# A helical minibinder against bacterial GDP-mannose pyrophosphatase

The starting design was a 68-residue minibinder that laid two helices across a helix and the adjoining strands and loops of its target, a bacterial GDP-mannose pyrophosphatase. Every structure and effect on binding described here was computed, not measured.

Target: MTGSFRYLGEDPVFEGYIIRVAKGRFEAPDGSVFERDIVRHPGAVSVVPYHGDGTVTMVRQYRAALDMHLLEIPAGKRDVADEAPILTAHRELAEEVGLQAGRMEPLVEFVNSAGFTDEYSHVFLGTELVEVARDLQGIEEEHLTIERIHLDEVPAMIADHRLLDIKSIIGLTMLRDRLGSGGV

Starting binder: MKKGKTKKEREKELEYYMKVYLRLMEHFKELHEEFIESGAPESNIELAKKLAAKARRRHKKTVKEYKQ

Predicted starting complex, target first:
């Protein structure tokens, strides 16, 4: 017995467009073996596009799993092998909302639902924004709308559930905190 | 560039774009150097270099448009 948990491998169950479902096998510290349903995800990168005047660019996008439109910061999956998250951030911002950020910096990293998925998220802060041509990559993106919101509205939008998306809640809240501490 | 703007508004927008593209070029050049120093995958090194060159080309194009 090693005194720690050990990953023993997994058997595939389902290969989706984005996710892969597997039966993972694990050894507990006492030597016993158990299984868990695991959702393998490529990871996500998102950007808070801050205009410097208290406003950010958001998208409103159809989310099929919820059958609803959700207000979100621009985001994409990590779908290019070995691509550094900051390079993905620049690419996704341009493709989805038609913006380039003169400055791009890490804001926060997190896991969404560690009980069943390895999805890992990077959130960047993009500033010094300029417009470029959009390059939309799917049905949902072809029908999304772009909105500009003021950061002062964020607490109310969280409280009344106009903002439900967790990466957006985290990213916008952290930006507000940074700006309130005198940082730019 | 958006159409329908006054000449003065367009000139200010182009001045802003010129400034941002210079900063983008500097940003991607810095990233390129950092990727080399850290031993990042070759694809990241080459992409950073390519993005710096693209920002430089966009800057030059914007300067030409501003002068016209």
């Amino acid at each position: 017995m090693t005194g720690s948990f050990r990953y023993l491998g997994e058997d595939p169950v389902f290969e989706g467009y984005i996710i892969r479902v597997a039966k993972g096998r694990f050894e507990a510290p006492d030597g016993s073996v158990f299984e868990r349903d695991i959702v393998r995800h490529p990871g996500a990168v998102s950007v808070v596009p801050y205009h410097g005047d208290g406003t950010v660019t958001m998208v409103r996008q159809y989310r099929a799993a919820l059958d609803m439109h959700l207000l979100e910061i621009p985001a994409g999956k990590r779908d290019v092998a070995d691509e550094a998250p900051i390079l993905t951030a620049h690419r996704e911002l341009a493709e989805e909302v038609g913006l380039q950020a003169g400055r791009m910096e890490p804001l926060v990293e997190f896991v969404n639902s560690a009980g069943f998925t390895d999805e890992y998220s990077h959130v960047f802060l993009g500033t010094e924004l300029v417009e470029v041509a959009r390059d939309l990559q799917g049905i949902e993106e072809e029908h999304l709308t772009i909105e500009r919101i003021h950061l002062d509205e964020v607490p109310a939008m969280i409280a009344d559930h106009r903002l439900l998306d967790i990466k957006s809640i985290i990213g916008l809240t952290m930006l507000r905190d940074r700006l309130g501490s005198g940082g730019v | 560039m958006k159409k329908g703007k006054t000449k003065k508004e367009r000139e200010k927008e182009l001045e802003y774009y010129m400034k941002v593209y210079l900063r983008l070029m500097e940003h991607f050049k810095e990233l390129h150097e950092e990727f080399i120093e850290s031993g990042a995958p070759e694809s990241n090194i080459e992409l950073a270099k390519k993005l710096a060159a693209k920002a430089r080309r966009r800057h030059k194009k914007t300067v030409k448009e501003y002068k016209q």

Residues numbered above 80 belong to the target, and all others to the binder. The early turns of the binder's first helix covered the target's strands, with Tyr16, Tyr17, Val20 and Tyr21 gathered around Val130. Further along, Phe28, Leu31 and Phe35 met His90, Ile86 and Leu87 on the target's helix. The binder's second helix ran back, setting Asn44 against the loop from Asp82 to Ala84 and Arg58 beside Gln100. This design was the first baseline.

1. The first mutant changed Phe28 to Ser and Pro41 to His. Phe28 had rested against His90, and Pro41, in the loop between the helices, against Asp82. Following these edits, the complex was predicted to be far less stable. His41 hydrogen-bonded to Asp82, but Ser28 made no lasting contact. Although Leu51 now reached His90 and Asn44 leaned on Ala84, these gains probably could not replace the aromatic ring.

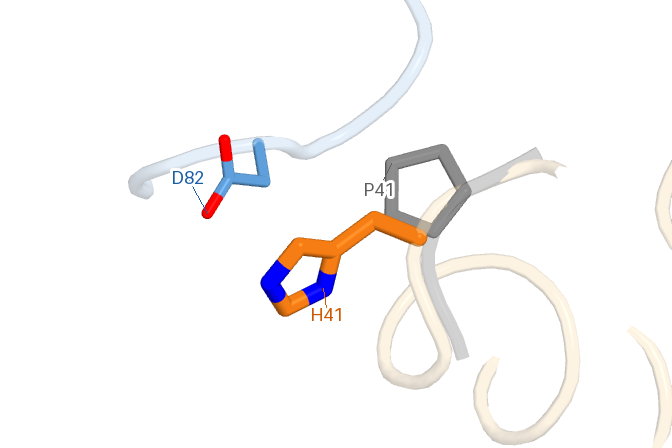
Pro41 to His beside Asp82, with the old side chain gray, the new one orange and the target blue. Throughout, dashed lines are the polar contacts of just the one model drawn; the text counts only contacts that most of the models share.

2. In the second helix, Asn44 went to Asp and Leu51 to Asn. Asn44 had hydrogen-bonded to the backbone of Asp82 and Ala84, while Leu51 only grazed Leu87. The pair sharply lowered predicted affinity, and the binder could not be placed reliably. Aspartate lacks the amide's hydrogen-bond donor and may have been repelled by this acidic loop, though a polar residue at 51 could also have loosened the binder's fold.

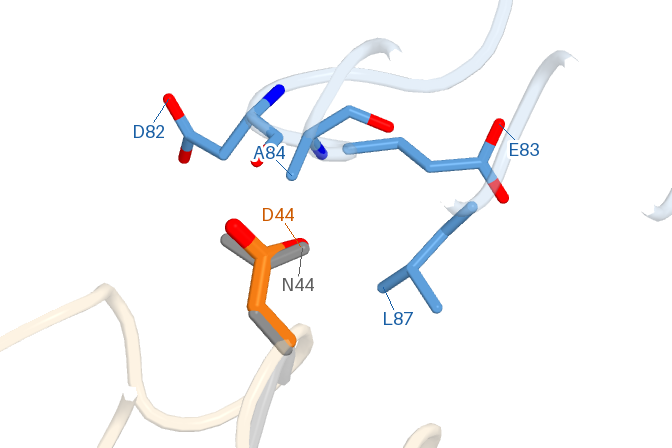
Asn44 to Asp, overlaid on the baseline's pose, with the target's Asp82, Glu83, Ala84 and Leu87.

3. Next came Tyr21 to Phe and Leu24 to Ser. Tyr21 had touched Val130, and Leu24 had covered the strand from Gln100 to Gly102. Relative to the baseline, the edits seemed to favor complex formation in the model, and both were kept. Phe21 reached Gln100 as well as Val130, and Ser24 hydrogen-bonded to Gln100 and the Ala101 backbone. The strand's polar groups may suit a small hydroxyl, but either edit could have supplied the gain.

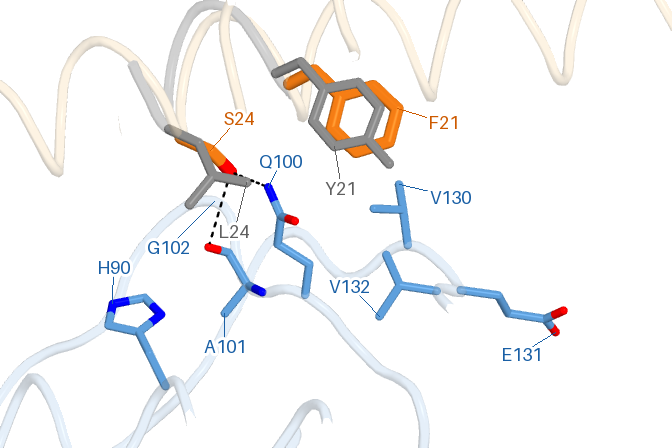
Leu24 to Ser and Tyr21 to Phe, near the target's Gln100, Ala101, Gly102 and Val130.

4. This mutant combined Phe28 to Thr, Leu31 to Trp and Phe35 to Ile, along the ridge that had met His90, Ile86, Ala84 and Leu87. After these edits the modelled complex was much less stable, with no dependable binding position. Shrinking both phenylalanines while enlarging the residue between them probably spoiled the fit to the target's helix.

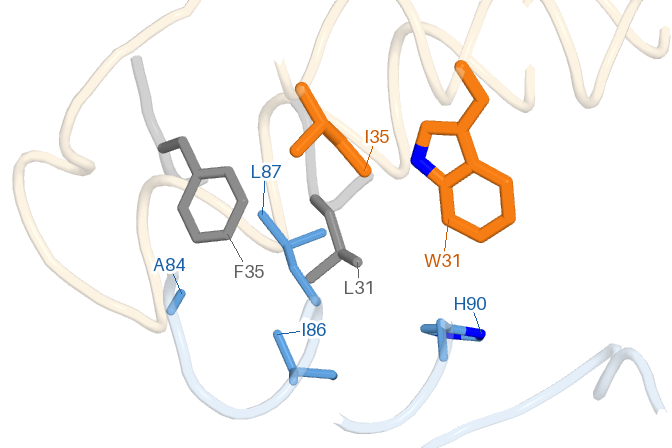
Leu31 to Trp and Phe35 to Ile, overlaid on the baseline's pose, with the target's Ala84, Ile86, Leu87 and His90.

5. Lys12 went to Ala and Arg58 to Gln. Lys12 had no regular partner on the target, whereas Arg58 had hydrogen-bonded to Gln100 and lain against Val132. The effect was to raise predicted affinity, and this became the baseline. Gln58 kept the hydrogen bond but gave up Val132, and Ala12 stayed out of the interface. The contacts do not explain the gain.

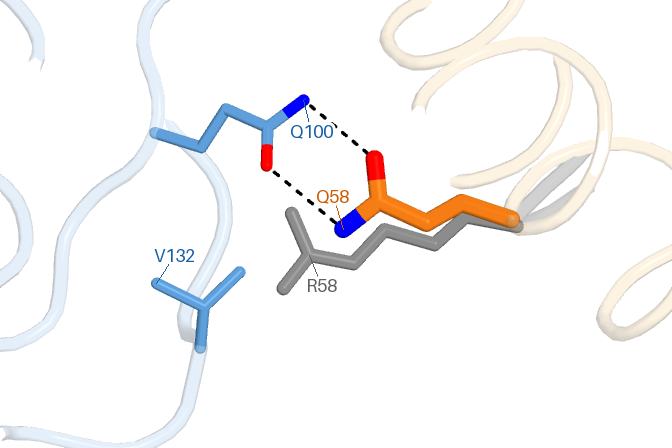
Arg58 to Gln beside the target's Gln100 and Val132.

6. The edits here were Met1 to Gly, Leu31 to Ile and Lys61 to Glu. Only Leu31 had steadily touched the target, at Ile86. Compared with the baseline, predicted complex formation seemed essentially unaffected, and the edits were not kept. Ile31 still met Ile86, although Arg23 no longer leaned on Glu128. Position 31 apparently tolerated another aliphatic side chain of the same size.

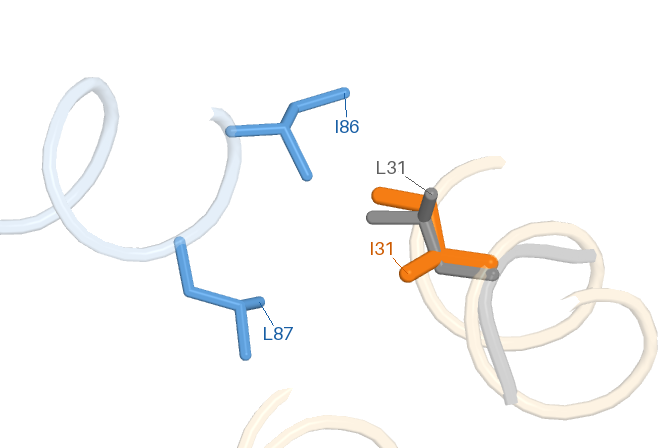
Leu31 to Ile beside the target's Ile86 and Leu87.

7. Leu47 to Ile was paired with Leu51 to Pro. Both leucines had faced Leu87, the latter only brushing it. With these edits, the computed complex was far less stable, and its geometry was uncertain. Proline cannot donate a backbone hydrogen bond and likely disrupted the second helix, though Ile47 may have contributed.

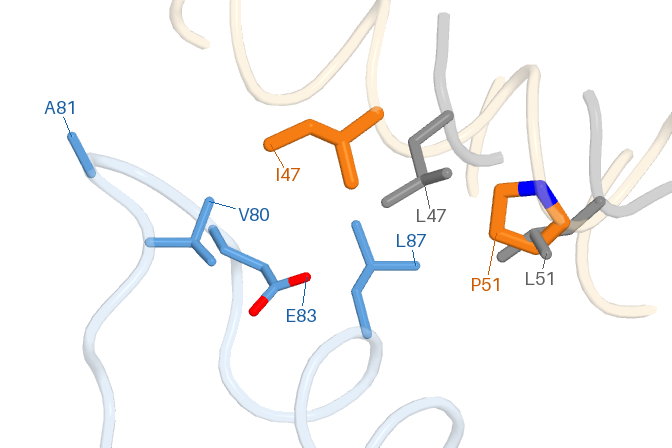
Leu47 to Ile and Leu51 to Pro, near the target's Glu83 and Leu87.

8. Phe21, which had lain over Gln100 and Val130, went to Asn, and Leu47, against Leu87, went to Arg. Together they greatly lowered expected affinity. Arg47 still met Leu87, but Asn21 scarcely reached its partners. Tyr17 and Ser24 also lost their hydrogen bonds to the target's backbone, and His27 its packing against His90. Removing the ring may have loosened this whole stretch of the interface.

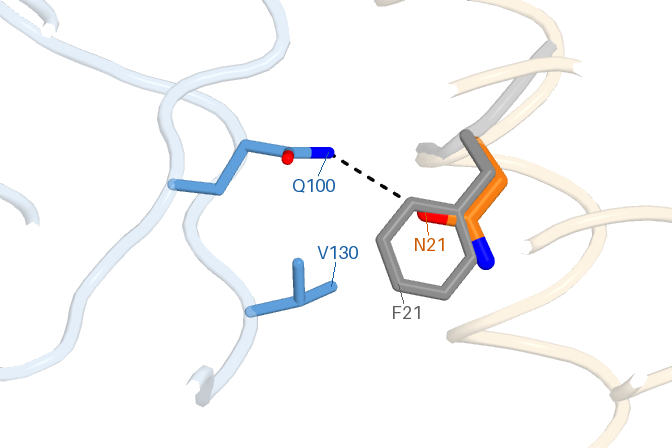
Phe21 to Asn beside the target's Gln100 and Val130.

9. Tyr16 to His came with Asn44 to Phe. Tyr16 had touched Glu128 and Val130 and hydrogen-bonded to the Leu129 backbone, while Asn44 had held the Asp82 loop. Against the baseline, the pair was predicted to strongly disfavor complex formation. No trustworthy arrangement emerged, perhaps because both ends lost anchors: histidine has a shorter reach than tyrosine, and phenylalanine cannot make the amide's hydrogen bonds.

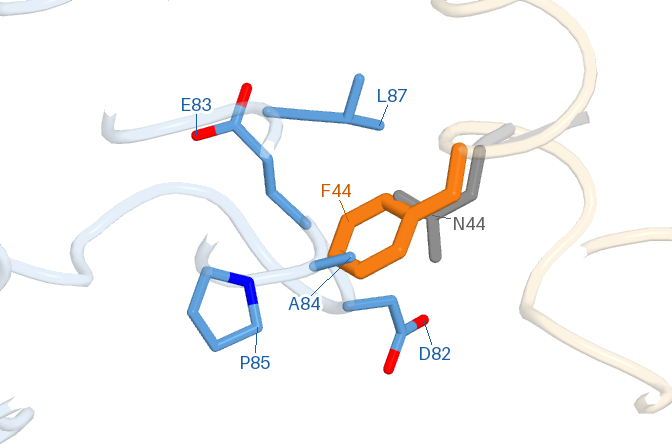
Asn44 to Phe, overlaid on the baseline's pose, with the target's Asp82, Glu83, Ala84 and Leu87.

10. This mutant carried Val20 to His, Arg23 to Glu and His27 to Tyr. Val20 had sat against Glu128 and Val130, Arg23 had formed a salt bridge with Glu128 close to Arg103, and His27 had hydrogen-bonded to His90 and touched Met104. Following the edits, the predicted complex was much less stable, and its contacts could not be trusted. Glu23 plausibly repelled Glu128, and the larger residues at 20 and 27 may have crowded the interface.

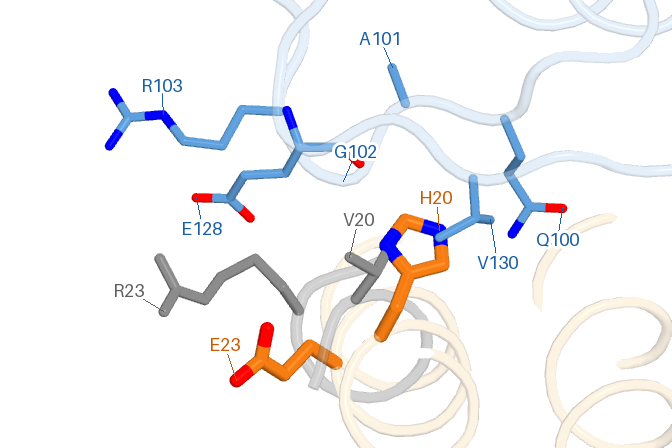
Val20 to His and Arg23 to Glu, near the target's Arg103, Glu128 and Val130.

11. Tyr16 went to Val, Phe35 to Val and Leu47 to Phe. Tyr16 had bonded to the Leu129 backbone, and the other two had shared Leu87. This combination cut predicted affinity steeply and left the binder's placement unresolved. Valine cannot replace tyrosine's hydroxyl, and redistributing bulk around Leu87 may have added to the damage.

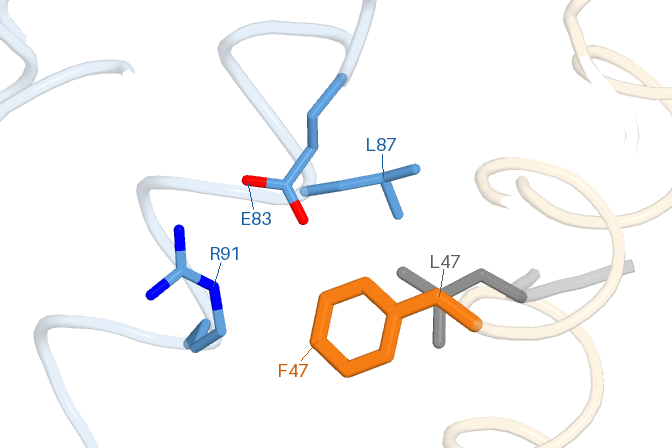
Leu47 to Phe among the target's Glu83, Leu87 and Arg91.

12. Then came Tyr17 to Arg, Arg23 to Ile and His27 to Ser. Tyr17 had touched Val130 and bonded to the Glu131 backbone, Arg23 had paired with Glu128 beside Arg103, and His27 had engaged His90. Relative to the baseline, the set seemed to favor the modelled complex, and all three were carried forward. Arg17 preserved the tyrosine's contacts, Ile23 lay against Gly102, Arg103 and Glu128, and Ser27 bonded to the Gly102 backbone, while Ser24 lost its bond to Ala101. Lys19 took over the salt bridge to Glu128, so the binder may have escaped repulsion from Arg103 without sacrificing the ion pair.

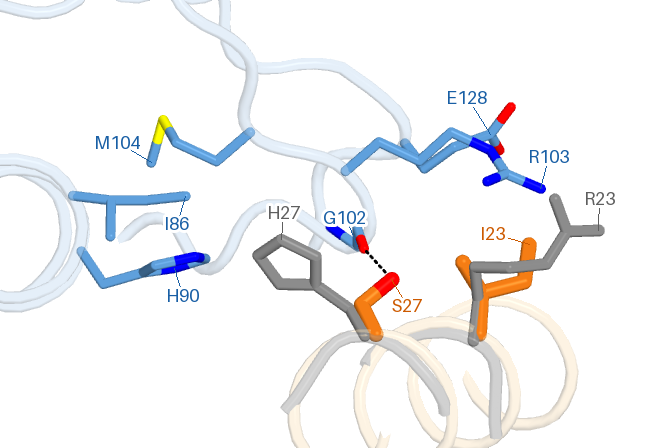
Arg23 to Ile and His27 to Ser, near the target's His90, Gly102, Arg103 and Glu128.

13. Arg17 went to Leu, Val20 to Phe and Leu31 to Val. The first two had flanked Val130, with Arg17 also bonding to Glu131, and Leu31 had met Ile86. After these edits, the computed complex was far less stable and had no well-defined pose. Phenylalanine may be too bulky at 20, as histidine may have been, and a leucine side chain at 17 offers no hydrogen bond.

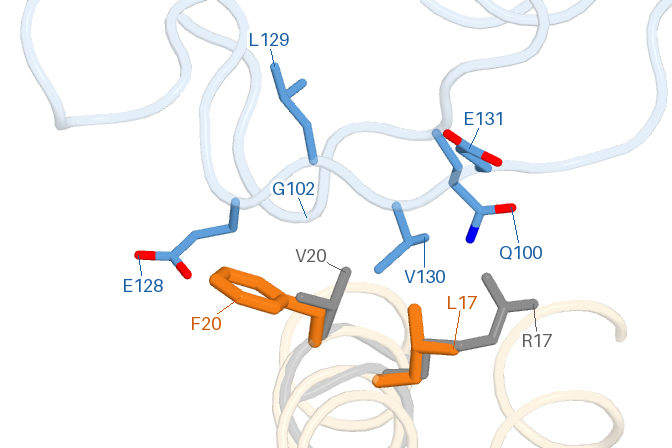
Val20 to Phe and Arg17 to Leu, overlaid on the baseline's pose, with the target's Glu128, Val130 and Glu131.

14. Ser24 to Asn was joined by Ser43 to Thr and Gln58 to Met. Ser24 and Gln58 had both hydrogen-bonded to Gln100, and Ser43 had skimmed Asp82. The edits lowered predicted affinity by a wide margin. Asn24 bonded to Gln100 and the Ala101 backbone, and Thr43 remained peripheral, but Met58 found no steady partner and Ile23 lost Glu128. Those losses presumably outweighed the added contacts at 24.

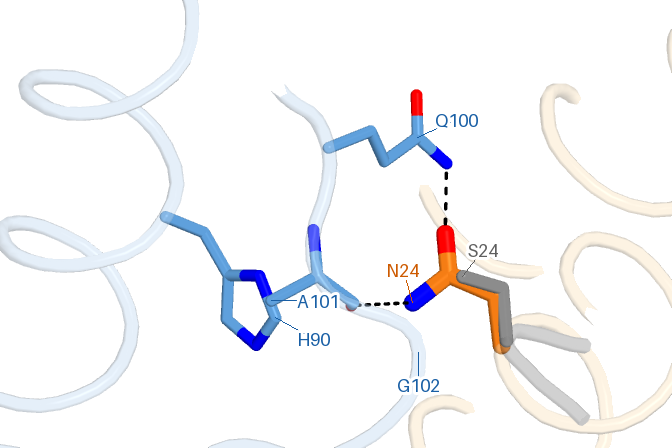
Ser24 to Asn beside the target's His90, Gln100, Ala101 and Gly102.

15. Arg17 to Asn and Gln58 to Val replaced residues that had hydrogen-bonded to the Glu131 backbone and to Gln100, respectively. Compared with the baseline, they appeared to strongly disfavor complex formation in the prediction. Asn17 only brushed Val130, and Val58 made no consistent contact. Both bonds were gone, probably because asparagine was too short and valine has no polar group.

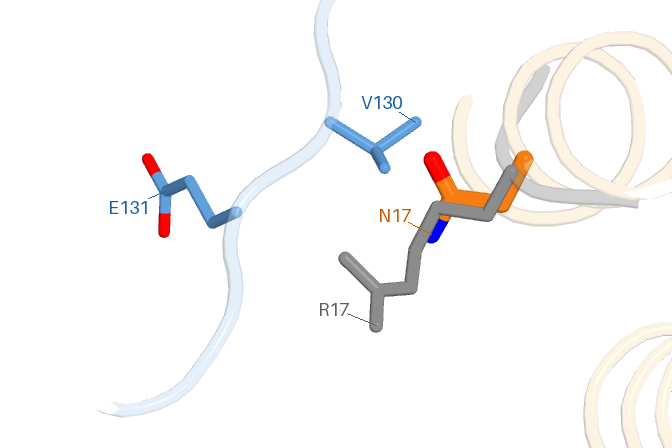
Arg17 to Asn beside the target's Val130 and Glu131.

16. Ile23 went to Ser and Ser24 to Gln. Ile23 had covered Gly102, Arg103 and Glu128, and Ser24 had bonded to Gln100. Following this pair, the complex was predicted to be less stable. Ser23 hydrogen-bonded to Glu128, and Gln24 to Gln100 and the Ala101 backbone, but Lys19 lost its salt bridge and Phe21 its contact with Gln100. The new bonds seem to have displaced more useful interactions.

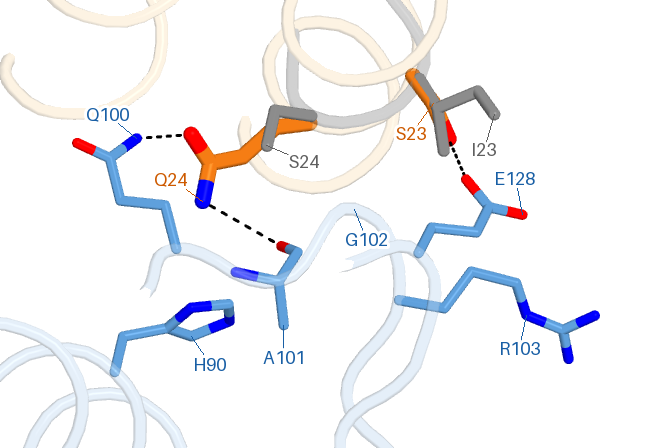
Ser24 to Gln and Ile23 to Ser, near the target's Gln100, Ala101, Arg103 and Glu128.

17. Ser24 to Tyr was combined with Phe35 to Ile. The serine had bonded to Gln100, and the phenylalanine had rested on Ala84 and Leu87. The result was a large drop in predicted affinity, with no credible docking position. Tyrosine was probably too large to sit so near the strand, though Ile35, also present in the fourth mutant, may share the blame.

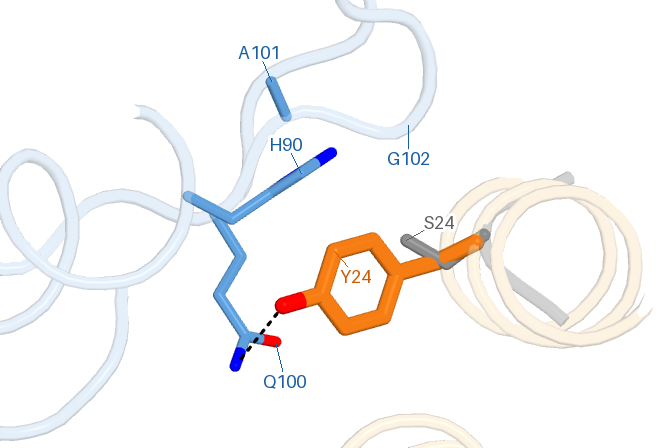
Ser24 to Tyr beside the target's His90, Gln100, Ala101 and Gly102.

18. Ser43, in glancing contact with Asp82, went to Asn, and Leu47, against Leu87, went to Trp. Relative to the baseline, the edits were predicted to disfavor complex formation heavily. The binder's position was too uncertain to read contacts from, but the indole may have overfilled the space beside Leu87.

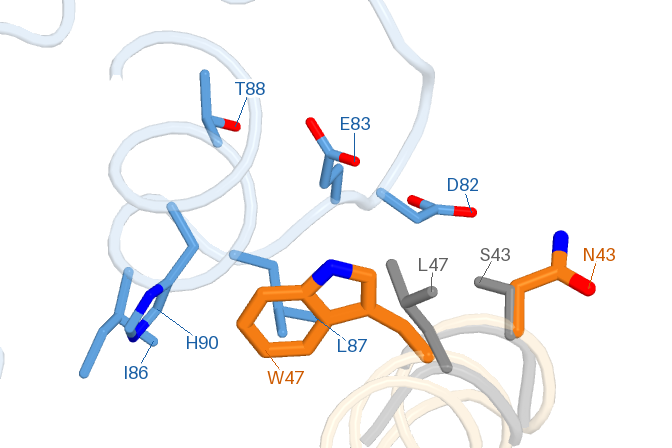
Leu47 to Trp and Ser43 to Asn, overlaid on the baseline's pose, with the target's Asp82, Glu83 and Leu87.

The best design overall was the twelfth mutant, which was predicted to bind far better than the start, with a confidently modelled interface. It carried Lys12 to Ala, Tyr17 to Arg, Tyr21 to Phe, Arg23 to Ile, Leu24 to Ser, His27 to Ser and Arg58 to Gln.

Final binder: MKKGKTKKEREAELEYRMKVFLISMESFKELHEEFIESGAPESNIELAKKLAAKARRQHKKTVKEYKQ

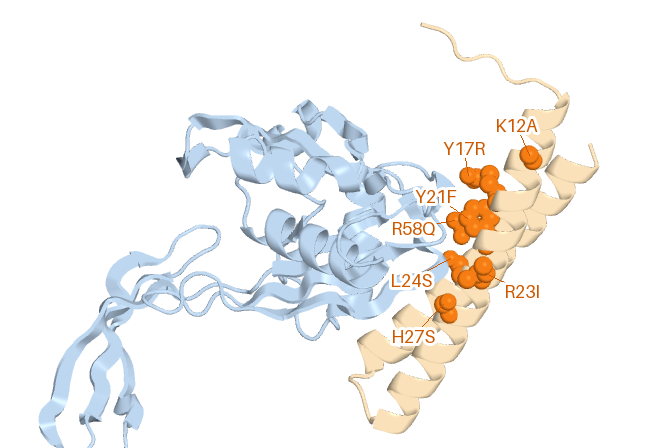
The final complex, with the target pale blue, the binder pale orange and side chains that differ from the start as orange spheres.

Because edits always came in groups, the preferences of single positions remain inferences. Around the target's Val130, the predictions favored a compact Val20 and aromatic Tyr16 and Phe21, with side chains at 16 and 17 long enough to hydrogen-bond to the target's backbone. Along Gln100 to Gly102, they favored small hydroxyls at 24 and 27 and a polar partner for Gln100 at 58. Between Arg103 and Glu128, the preferred arrangement was an uncharged, hydrophobic Ile23, with Lys19 supplying the salt bridge. The target's helix was best matched by hydrophobic Phe28, Leu31, Phe35 and Leu47, with isoleucine tolerated at 31, and its acidic loop by the neutral amide of Asn44.

The predictions went against mutants that put bulky residues at 20, 24 or 47, removed the rings at 21, 28 or 35, placed proline in the second helix, or gave up the hydrogen bonds from 16, 17, 44 or 58. They did not reward extra hydrogen bonds that came at the expense of existing packing.